Minibinder variants against a Thermoactinomyces DUF4303 domain-containing protein

The binder covered a set of strands on the Thermoactinomyces DUF4303 domain-containing protein, a short polar loop between two of them, and neighbouring helices bearing hydrophobic and charged side chains. All structures and binding changes described here were computed, and none was measured in the lab.

Target sequence: MDKKTQSLVRESINEKKEEVIRQFHFLLNYPFHPEATFILLEVRGDTGSFGISVTQMNGWGKQLNKNAYGKYDSDLVGFVFDVYANLEQDYNEIINDLELVDEIDDYAKEYFVPFIQECFNQAGGKNAKIPFYLYYPNSGDAYDLVKEKWLDEDEYL

Starting binder, 70 residues: MNEKELRILFLKVLPVARKNGFFDPVAKIYNGLFRAYGDEASRIRAMLDLVLANPEAPEEVKELIRREYG

The two are predicted to dock like this:
């Protein structure tokens, strides 16, 4: 995949920067369940349509669905991305090349790490009271946005 | 429809959804199906069915899906 396409994919994702920063500010002030040990930001999607869901976790085996006030956490709506927002000019070429679609998906997933890290930091994420993990379910890899590093194998216990 | 045809239909739906201010709802529906449907074809099929059943979905998006899907 050429550098022009990579740049347009980044621009498409970057268009959500202000929205993502605003959501992180909301999350950093959110009354999470007192038993929550970390917040899971799970990357979902493919075919240029991606989202990042927000889940309260008590260890890796237990999802929580109520906040500190006993209300359901349905207002944790996450983030949505349109990777093709700036690729309109090449769109007919893209949809006829599913290998290119897969390459674009892979590149977008790689770029989410530095993008989300930057947004998290700009929202004041270093002041977070519990860890926030950017999680890729297909590989099982999780990135700690507070410590700015991938989790070690023994941190999934 | 096979997986390739479903992926192409999804790709055709996205710009029409975008034009009609409906991209975010489509993406949220699709992303919400990710754990329930392990393969891409079944996720796309389920998402298209939910969009067709959604009273808030723009008619231009529904007409595209109906024309191609069934």
């Amino acid at each position: 995949m050429d550098k022009k396409t990579q740049s347009l994919v980044r621009e498409s994702i970057n268009e959500k920067k202000e929205e993502v920063i605003r959501q992180f500010h909301f999350l950093l002030n959110y009354p999470f369940h007192p038993e929550a040990t970390f917040i899971l930001l799970e990357v979902r999607g493919d075919t240029g349509s991606f989202g990042i869901s927000v889940t309260q976790m008590n260890g890796w085996g237990k999802q929580l669905n109520k906040n500190a006030y006993g209300k359901y956490d349905s207002d944790l709506v996450g983030f949505v991305f349109d990777v093709y927002a700036n690729l309109e000019q090449d769109y007919n070429e893209i949809i006829n090349d599913l290998e290119l679609v897969d390459e674009i998906d892979d590149y977008a997933k790689e770029y989410f790490v530095p993008f989300i890290q930057e947004c998290f930091n700009q929202a004041g994420g270093k002041n977070a009271k519990i860890p926030f993990y950017l999680y890729y379910p297909n590989s099982g890899d999780a990135y700690d946005l507070v410590k700015e590093k991938w989790l070690d194998e023994d941190e999934y216990l | 429809m096979n997986e390739k045809e479903l992926r192409i239909l999804f790709l055709k739906v996205l710009p029409v959804a975008r034009k009609n201010g409906f991209f975010d709802p489509v993406a949220k529906i699709y992303n919400g199906l990710f754990r329930a449907y392990g393969d891409e074809a079944s996720r796309i099929r389920a998402m298209l069915d939910l969009v067709l059943a959604n009273p808030e979905a723009p008619e231009e998006v529904k007409e595209l899906i109906r024309r191609e899907y069934g």

The binder's first helix lay against target Thr47, Tyr91, Ile95 and Leu98, its second crossed the strands near target Arg44 and Val80, and its third reached target Asp46. Each variant was made from, and compared with, the best design so far, called the working design.

1. The binder received leucine in place of both Phe34, which had rested on target Arg44 and Gly45, and Arg35, which had paired with target Glu42. Its predicted grip was greatly loosened. No reliable pose emerged, so the contacts could not explain the loss.

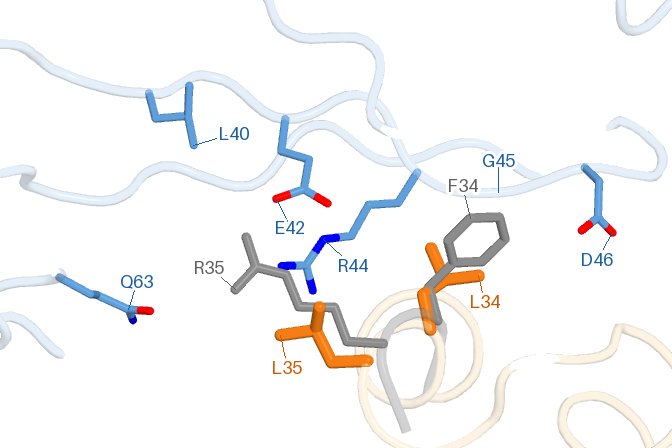
Leucine in place of Phe34 and Arg35 near target Glu42, Arg44 and Gly45, with old side chains gray, new ones orange and target residues blue. Throughout, dashed lines are the polar contacts of just the one model drawn; the text counts only contacts that most of the models share.

2. Alanine went in place of Lys28, which had touched target Val80, and leucine in place of Arg35, the partner of target Glu42. The pair seemed to hurt predicted binding. Leu35 lay against target Arg44, while Ala28 made no lasting contact, perhaps being too short to reach the strand.

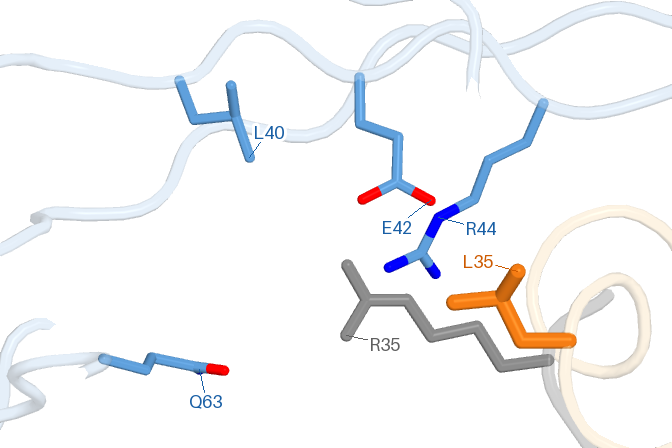
Leucine in place of Arg35, near target Glu42 and Arg44.

3. Threonine went in place of Arg18, which had formed a salt bridge with target Asp82, and aspartate in place of Phe23, which had covered target Phe81 and Asp82. Once both mutations were made, the binder was expected to grip far more loosely. It could not be placed reliably; removing a positive charge and adding a negative one beside target Asp82 was probably unfavorable.

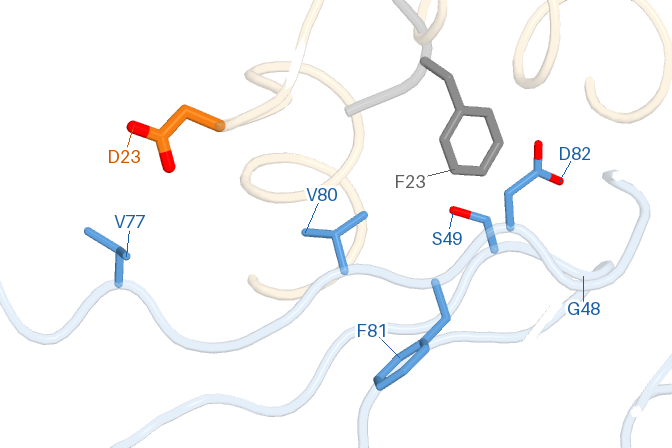
Aspartate in place of Phe23, laid onto the earlier pose near target Phe81 and Asp82.

4. This variant had arginine in place of Lys28, which had touched target Val80, and leucine in place of Asn31, which had hydrogen-bonded to the backbone of target Phe50. Predicted binding was enhanced, and it became the working design. Arg28 kept the old contact and bonded to the backbone of target Gly78, while Leu31 covered target Arg44, Phe50 and Gly51. Together these may have outweighed the loss of binder Arg35's salt bridge to target Glu42.

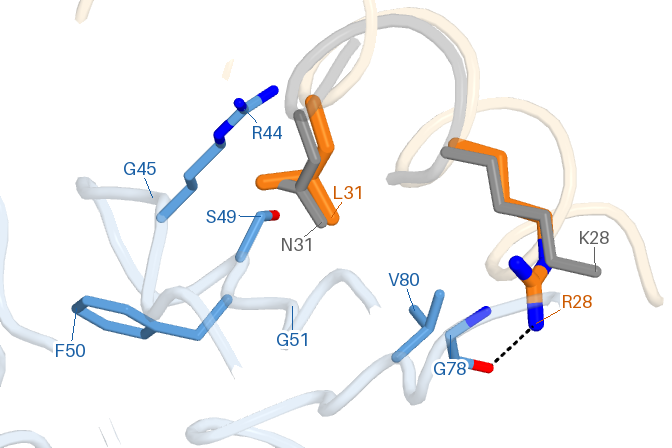
Arginine in place of Lys28 and leucine in place of Asn31, near target Arg44, Phe50, Gly78 and Val80.

5. The binder received lysine in place of Phe10, which had leaned on target Thr47. Its predicted grip was greatly tightened, and the mutation was kept. Lys10 formed a salt bridge with target Asp46 and hydrogen bonds to target Ser49 and the backbone of Asp46 and Thr47. Binder Arg7 also gained a salt bridge to target Asp105. A polar side chain probably suited this loop better than an aromatic ring.

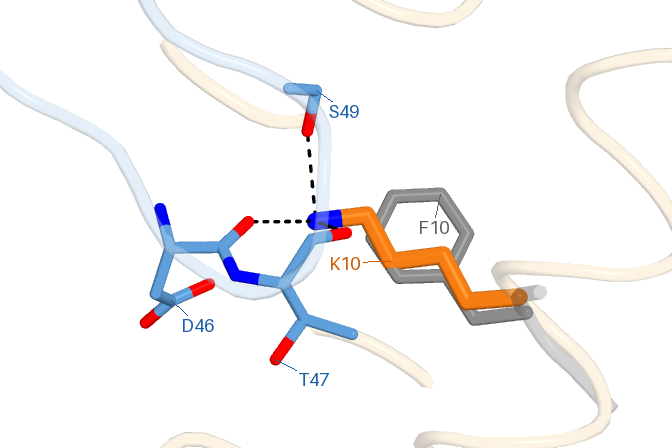
Lysine in place of Phe10, near target Asp46, Thr47 and Ser49.

6. Asparagine in place of Lys10, which had bonded to target Asp46, Thr47 and Ser49, seemed neutral for predicted binding, and lysine stayed. Asn10 only grazed target Thr47, suggesting that the earlier gain owed more to removing phenylalanine than to lysine's bonds.

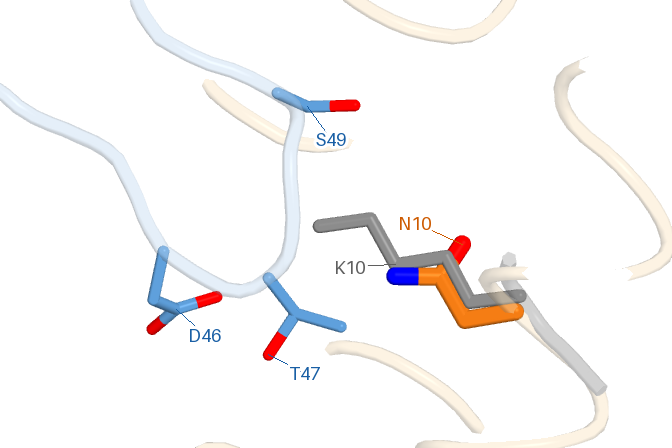
Asparagine in place of Lys10, near target Asp46, Thr47 and Ser49.

7. Glutamate went in place of Leu31, which had touched target Arg44 and Phe50, and arginine in place of Glu40, which had bonded to target Thr47 beside the like-charged Asp46. With both made, the binder was expected to grip more tightly, and it became the working design. Glu31 formed a salt bridge with target Arg44, and Arg40 with target Asp46, which lost its bridge to binder Lys10. Better charge matching was the likely reason.

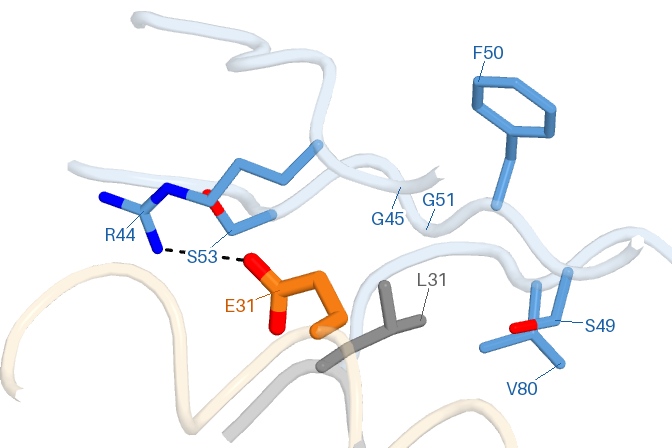
Glutamate in place of Leu31, near target Arg44, Phe50 and Gly51.

8. This variant had isoleucine in place of Tyr30 and asparagine in place of Arg40, which had held target Asp46 by a hydrogen bond and a salt bridge respectively. Predicted binding was sharply diminished, with no dependable pose. Depriving that aspartate of two partners was a plausible cause.

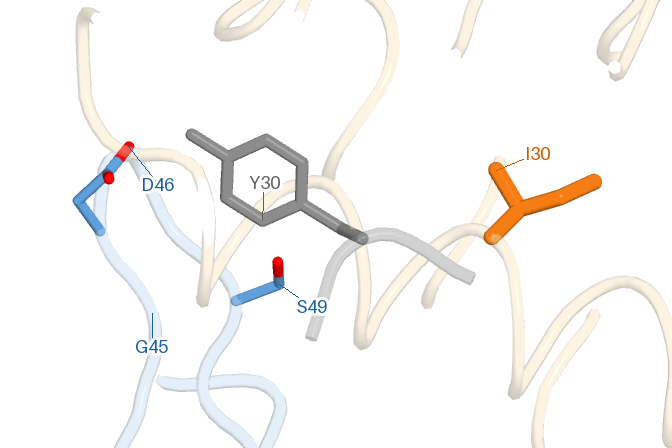
Isoleucine in place of Tyr30, laid onto the earlier pose near target Gly45, Asp46 and Ser49.

9. The binder received asparagine in place of Asp24, which had paired with target Lys16, and arginine in place of Ala27, which had sat against target Val80. Its predicted grip was greatly loosened, and its placement became uncertain. The missing negative charge, crowding by arginine, or both may have been responsible.

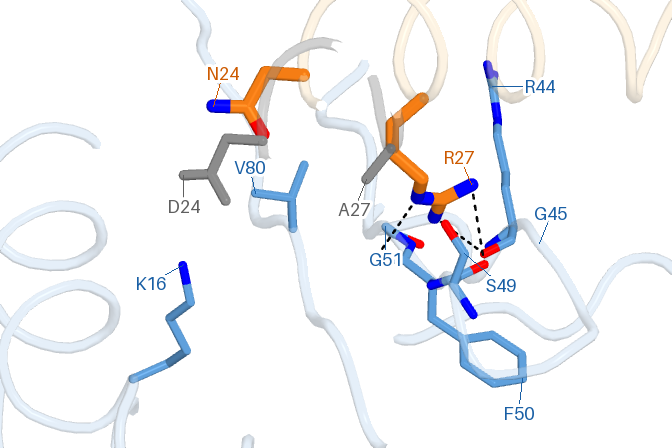
Asparagine in place of Asp24 and arginine in place of Ala27, near target Lys16, Ser49 and Val80.

10. Valine went in place of Phe23, which had spanned target Ser49, Phe81 and Asp82, and tryptophan in place of Arg35, which had stood near the like-charged target Arg44. The pair seemed to hurt predicted binding badly. Trp35 lay on target Arg44, but Val23 reached only target Asp82, suggesting that the phenylalanine's broad coverage was missed.

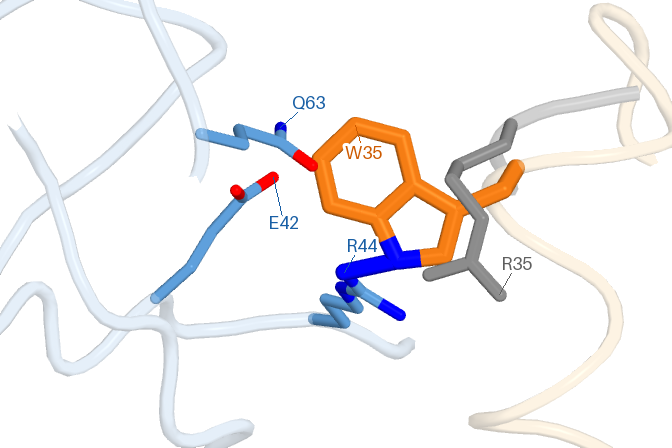
Tryptophan in place of Arg35, near target Glu42, Arg44 and Gln63.

11. Once glutamine stood in place of Glu31, the salt-bridge partner of target Arg44, the binder was expected to grip about as tightly as the working design, which kept glutamate. Gln31 hydrogen-bonded to the backbone of target Gly51. The salt bridge thus appeared replaceable.

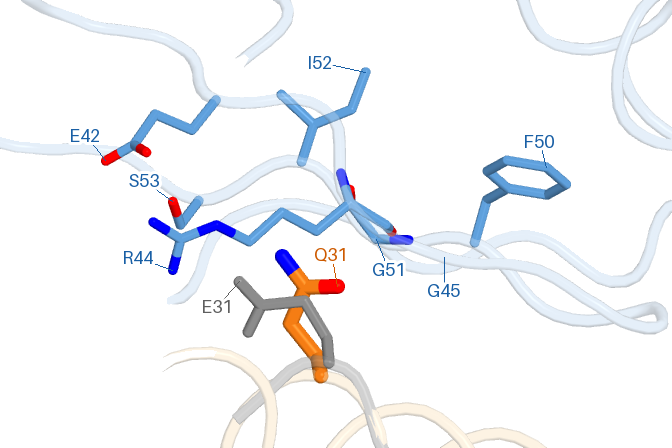
Glutamine in place of Glu31, near target Arg44 and Gly51.

12. This variant had glutamate in place of Pro15, which had touched target Tyr91, and methionine in place of Glu31, which had paired with target Arg44. Predicted binding was preserved, and neither mutation was kept. Glu15 still met target Tyr91, and Met31 stretched across target Arg44, Gly51, Ile52 and Ser53, perhaps making up in packing for the lost charge.

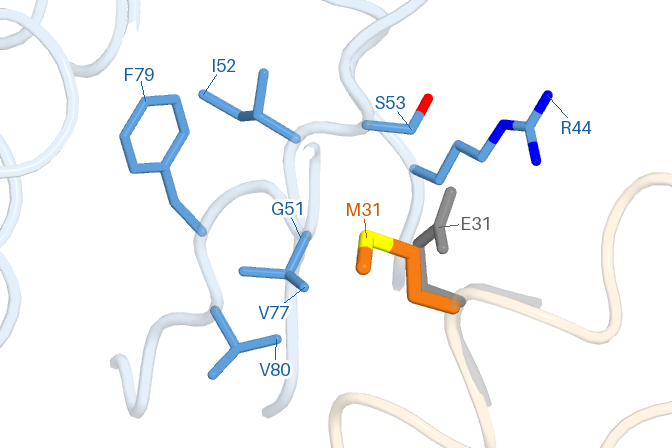
Methionine in place of Glu31, near target Arg44, Gly51, Ile52 and Ser53.

13. The binder received aspartate in place of Lys10, which had bonded around target Thr47, and lysine in place of Pro15, which had touched target Tyr91. Its predicted grip was loosened. Lys15 retained that contact, while Asp10 only brushed target Thr47. Since asparagine had been tolerated there, repulsion from target Asp46 was a plausible cause, though neither mutation was tested alone.

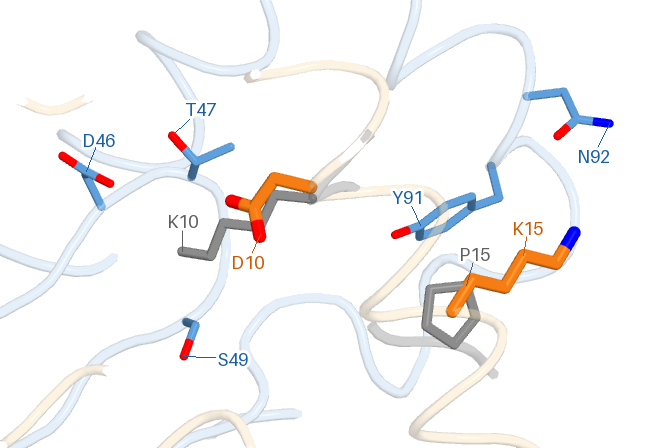
Aspartate in place of Lys10 and lysine in place of Pro15, near target Asp46, Thr47 and Tyr91.

14. Proline in place of Arg35, which had stood near target Arg44, seemed neutral for predicted binding and was not kept. Pro35 rested against that target arginine. Binder Arg35 therefore looked dispensable, pointing to the loss of binder Phe23 in variant 10, although tryptophan could have done harm of its own.

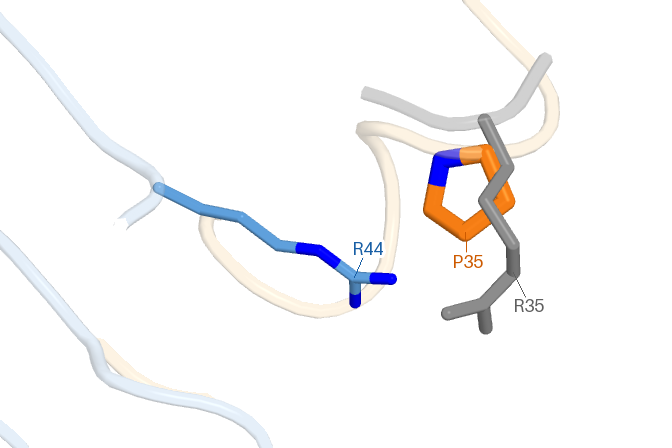
Proline in place of Arg35, near target Arg44.

15. Isoleucine went in place of Phe34, which had covered target Arg44 and Gly45, and serine in place of Arg35, a neighbour of target Arg44. With both made, the binder was expected to grip far more loosely. The pose shifted, and Ser35 hydrogen-bonded to target Arg44 while Ile34 scarcely reached it. As in variant 1, an aliphatic side chain may have been a poor substitute for a flat ring.

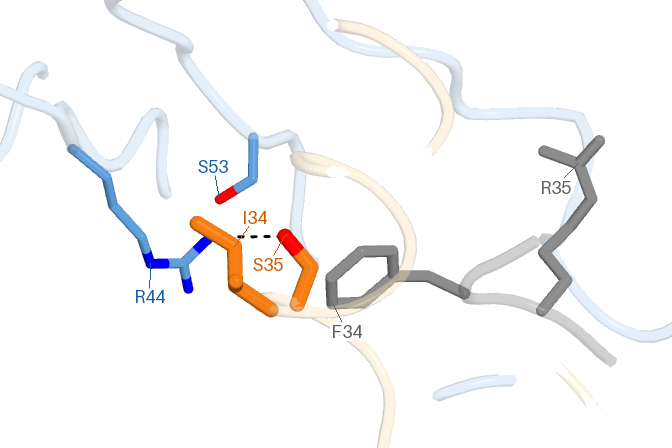
Isoleucine in place of Phe34 and serine in place of Arg35, near target Arg44 and Ser53, with the old binder laid onto the new pose.

16. This variant had glutamate in place of Ala27, which had sat against target Val80; predicted binding was diminished. Glu27 hydrogen-bonded to target Ser49 and the backbone of Phe50, but binder Phe23 lost target Ser49, and binder Lys10 its bond to the backbone of target Asp46. The larger side chain probably disturbed its neighbours.

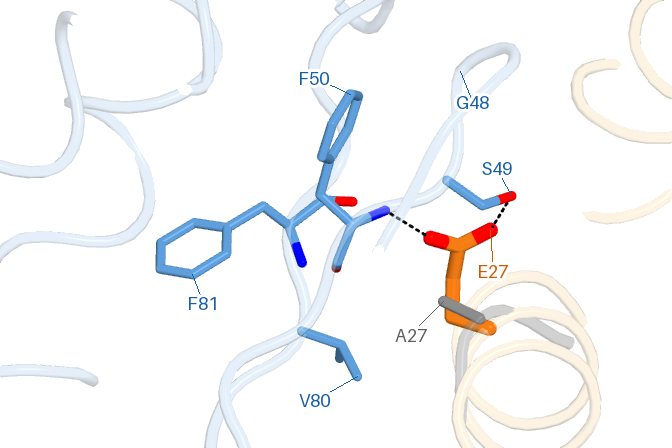
Glutamate in place of Ala27, near target Ser49, Phe50 and Val80.

17. The binder received phenylalanine in place of Glu31 and leucine in place of Arg40, which had formed salt bridges with target Arg44 and Asp46 respectively. Its predicted grip was greatly loosened. In a shifted pose, Phe31 spread over target Arg44, Gly45 and Ser49 to Gly51, while Leu40 found no stable partner. Either the ring's bulk or the lost pairing with target Asp46 could have been to blame.

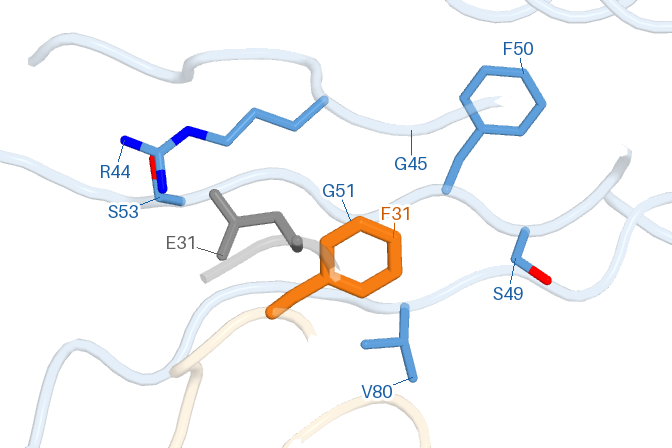
Phenylalanine in place of Glu31, near target Arg44, Gly45, Phe50 and Gly51.

The best design was variant 7, which carried Lys10, Arg28, Glu31 and Arg40 and was predicted to bind far better than the start, with a confidently modelled interface.

Final sequence: MNEKELRILKLKVLPVARKNGFFDPVARIYEGLFRAYGDRASRIRAMLDLVLANPEAPEEVKELIRREYG

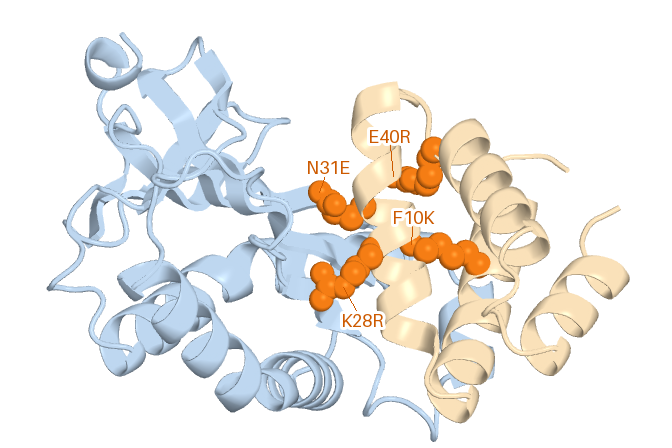
The final complex, with the target pale blue, the binder pale orange and side chains that differ from the start as orange spheres.

The predictions favored a polar, non-acidic residue at binder position 10, the clearest single gain, and a small one at 27. Paired mutations suggested keeping binder Phe23 and Phe34 against the strands, binder Arg28 reaching target Gly78 and Val80, and binder Tyr30 and Arg40 around target Asp46. Binder Arg7, Arg18, Asp24 and Arg43 supplied further salt bridges, and Leu11 hydrophobic packing, though none was tested alone. Binder position 31 accepted glutamate, glutamine or methionine, while 15 tolerated glutamate and 35 proline. The predictions disfavored phenylalanine at 10 and glutamate at 27 and, less certainly, acidic residues beside target Asp46 or Asp82 and removal of the binder's rings at 23, 30 and 34.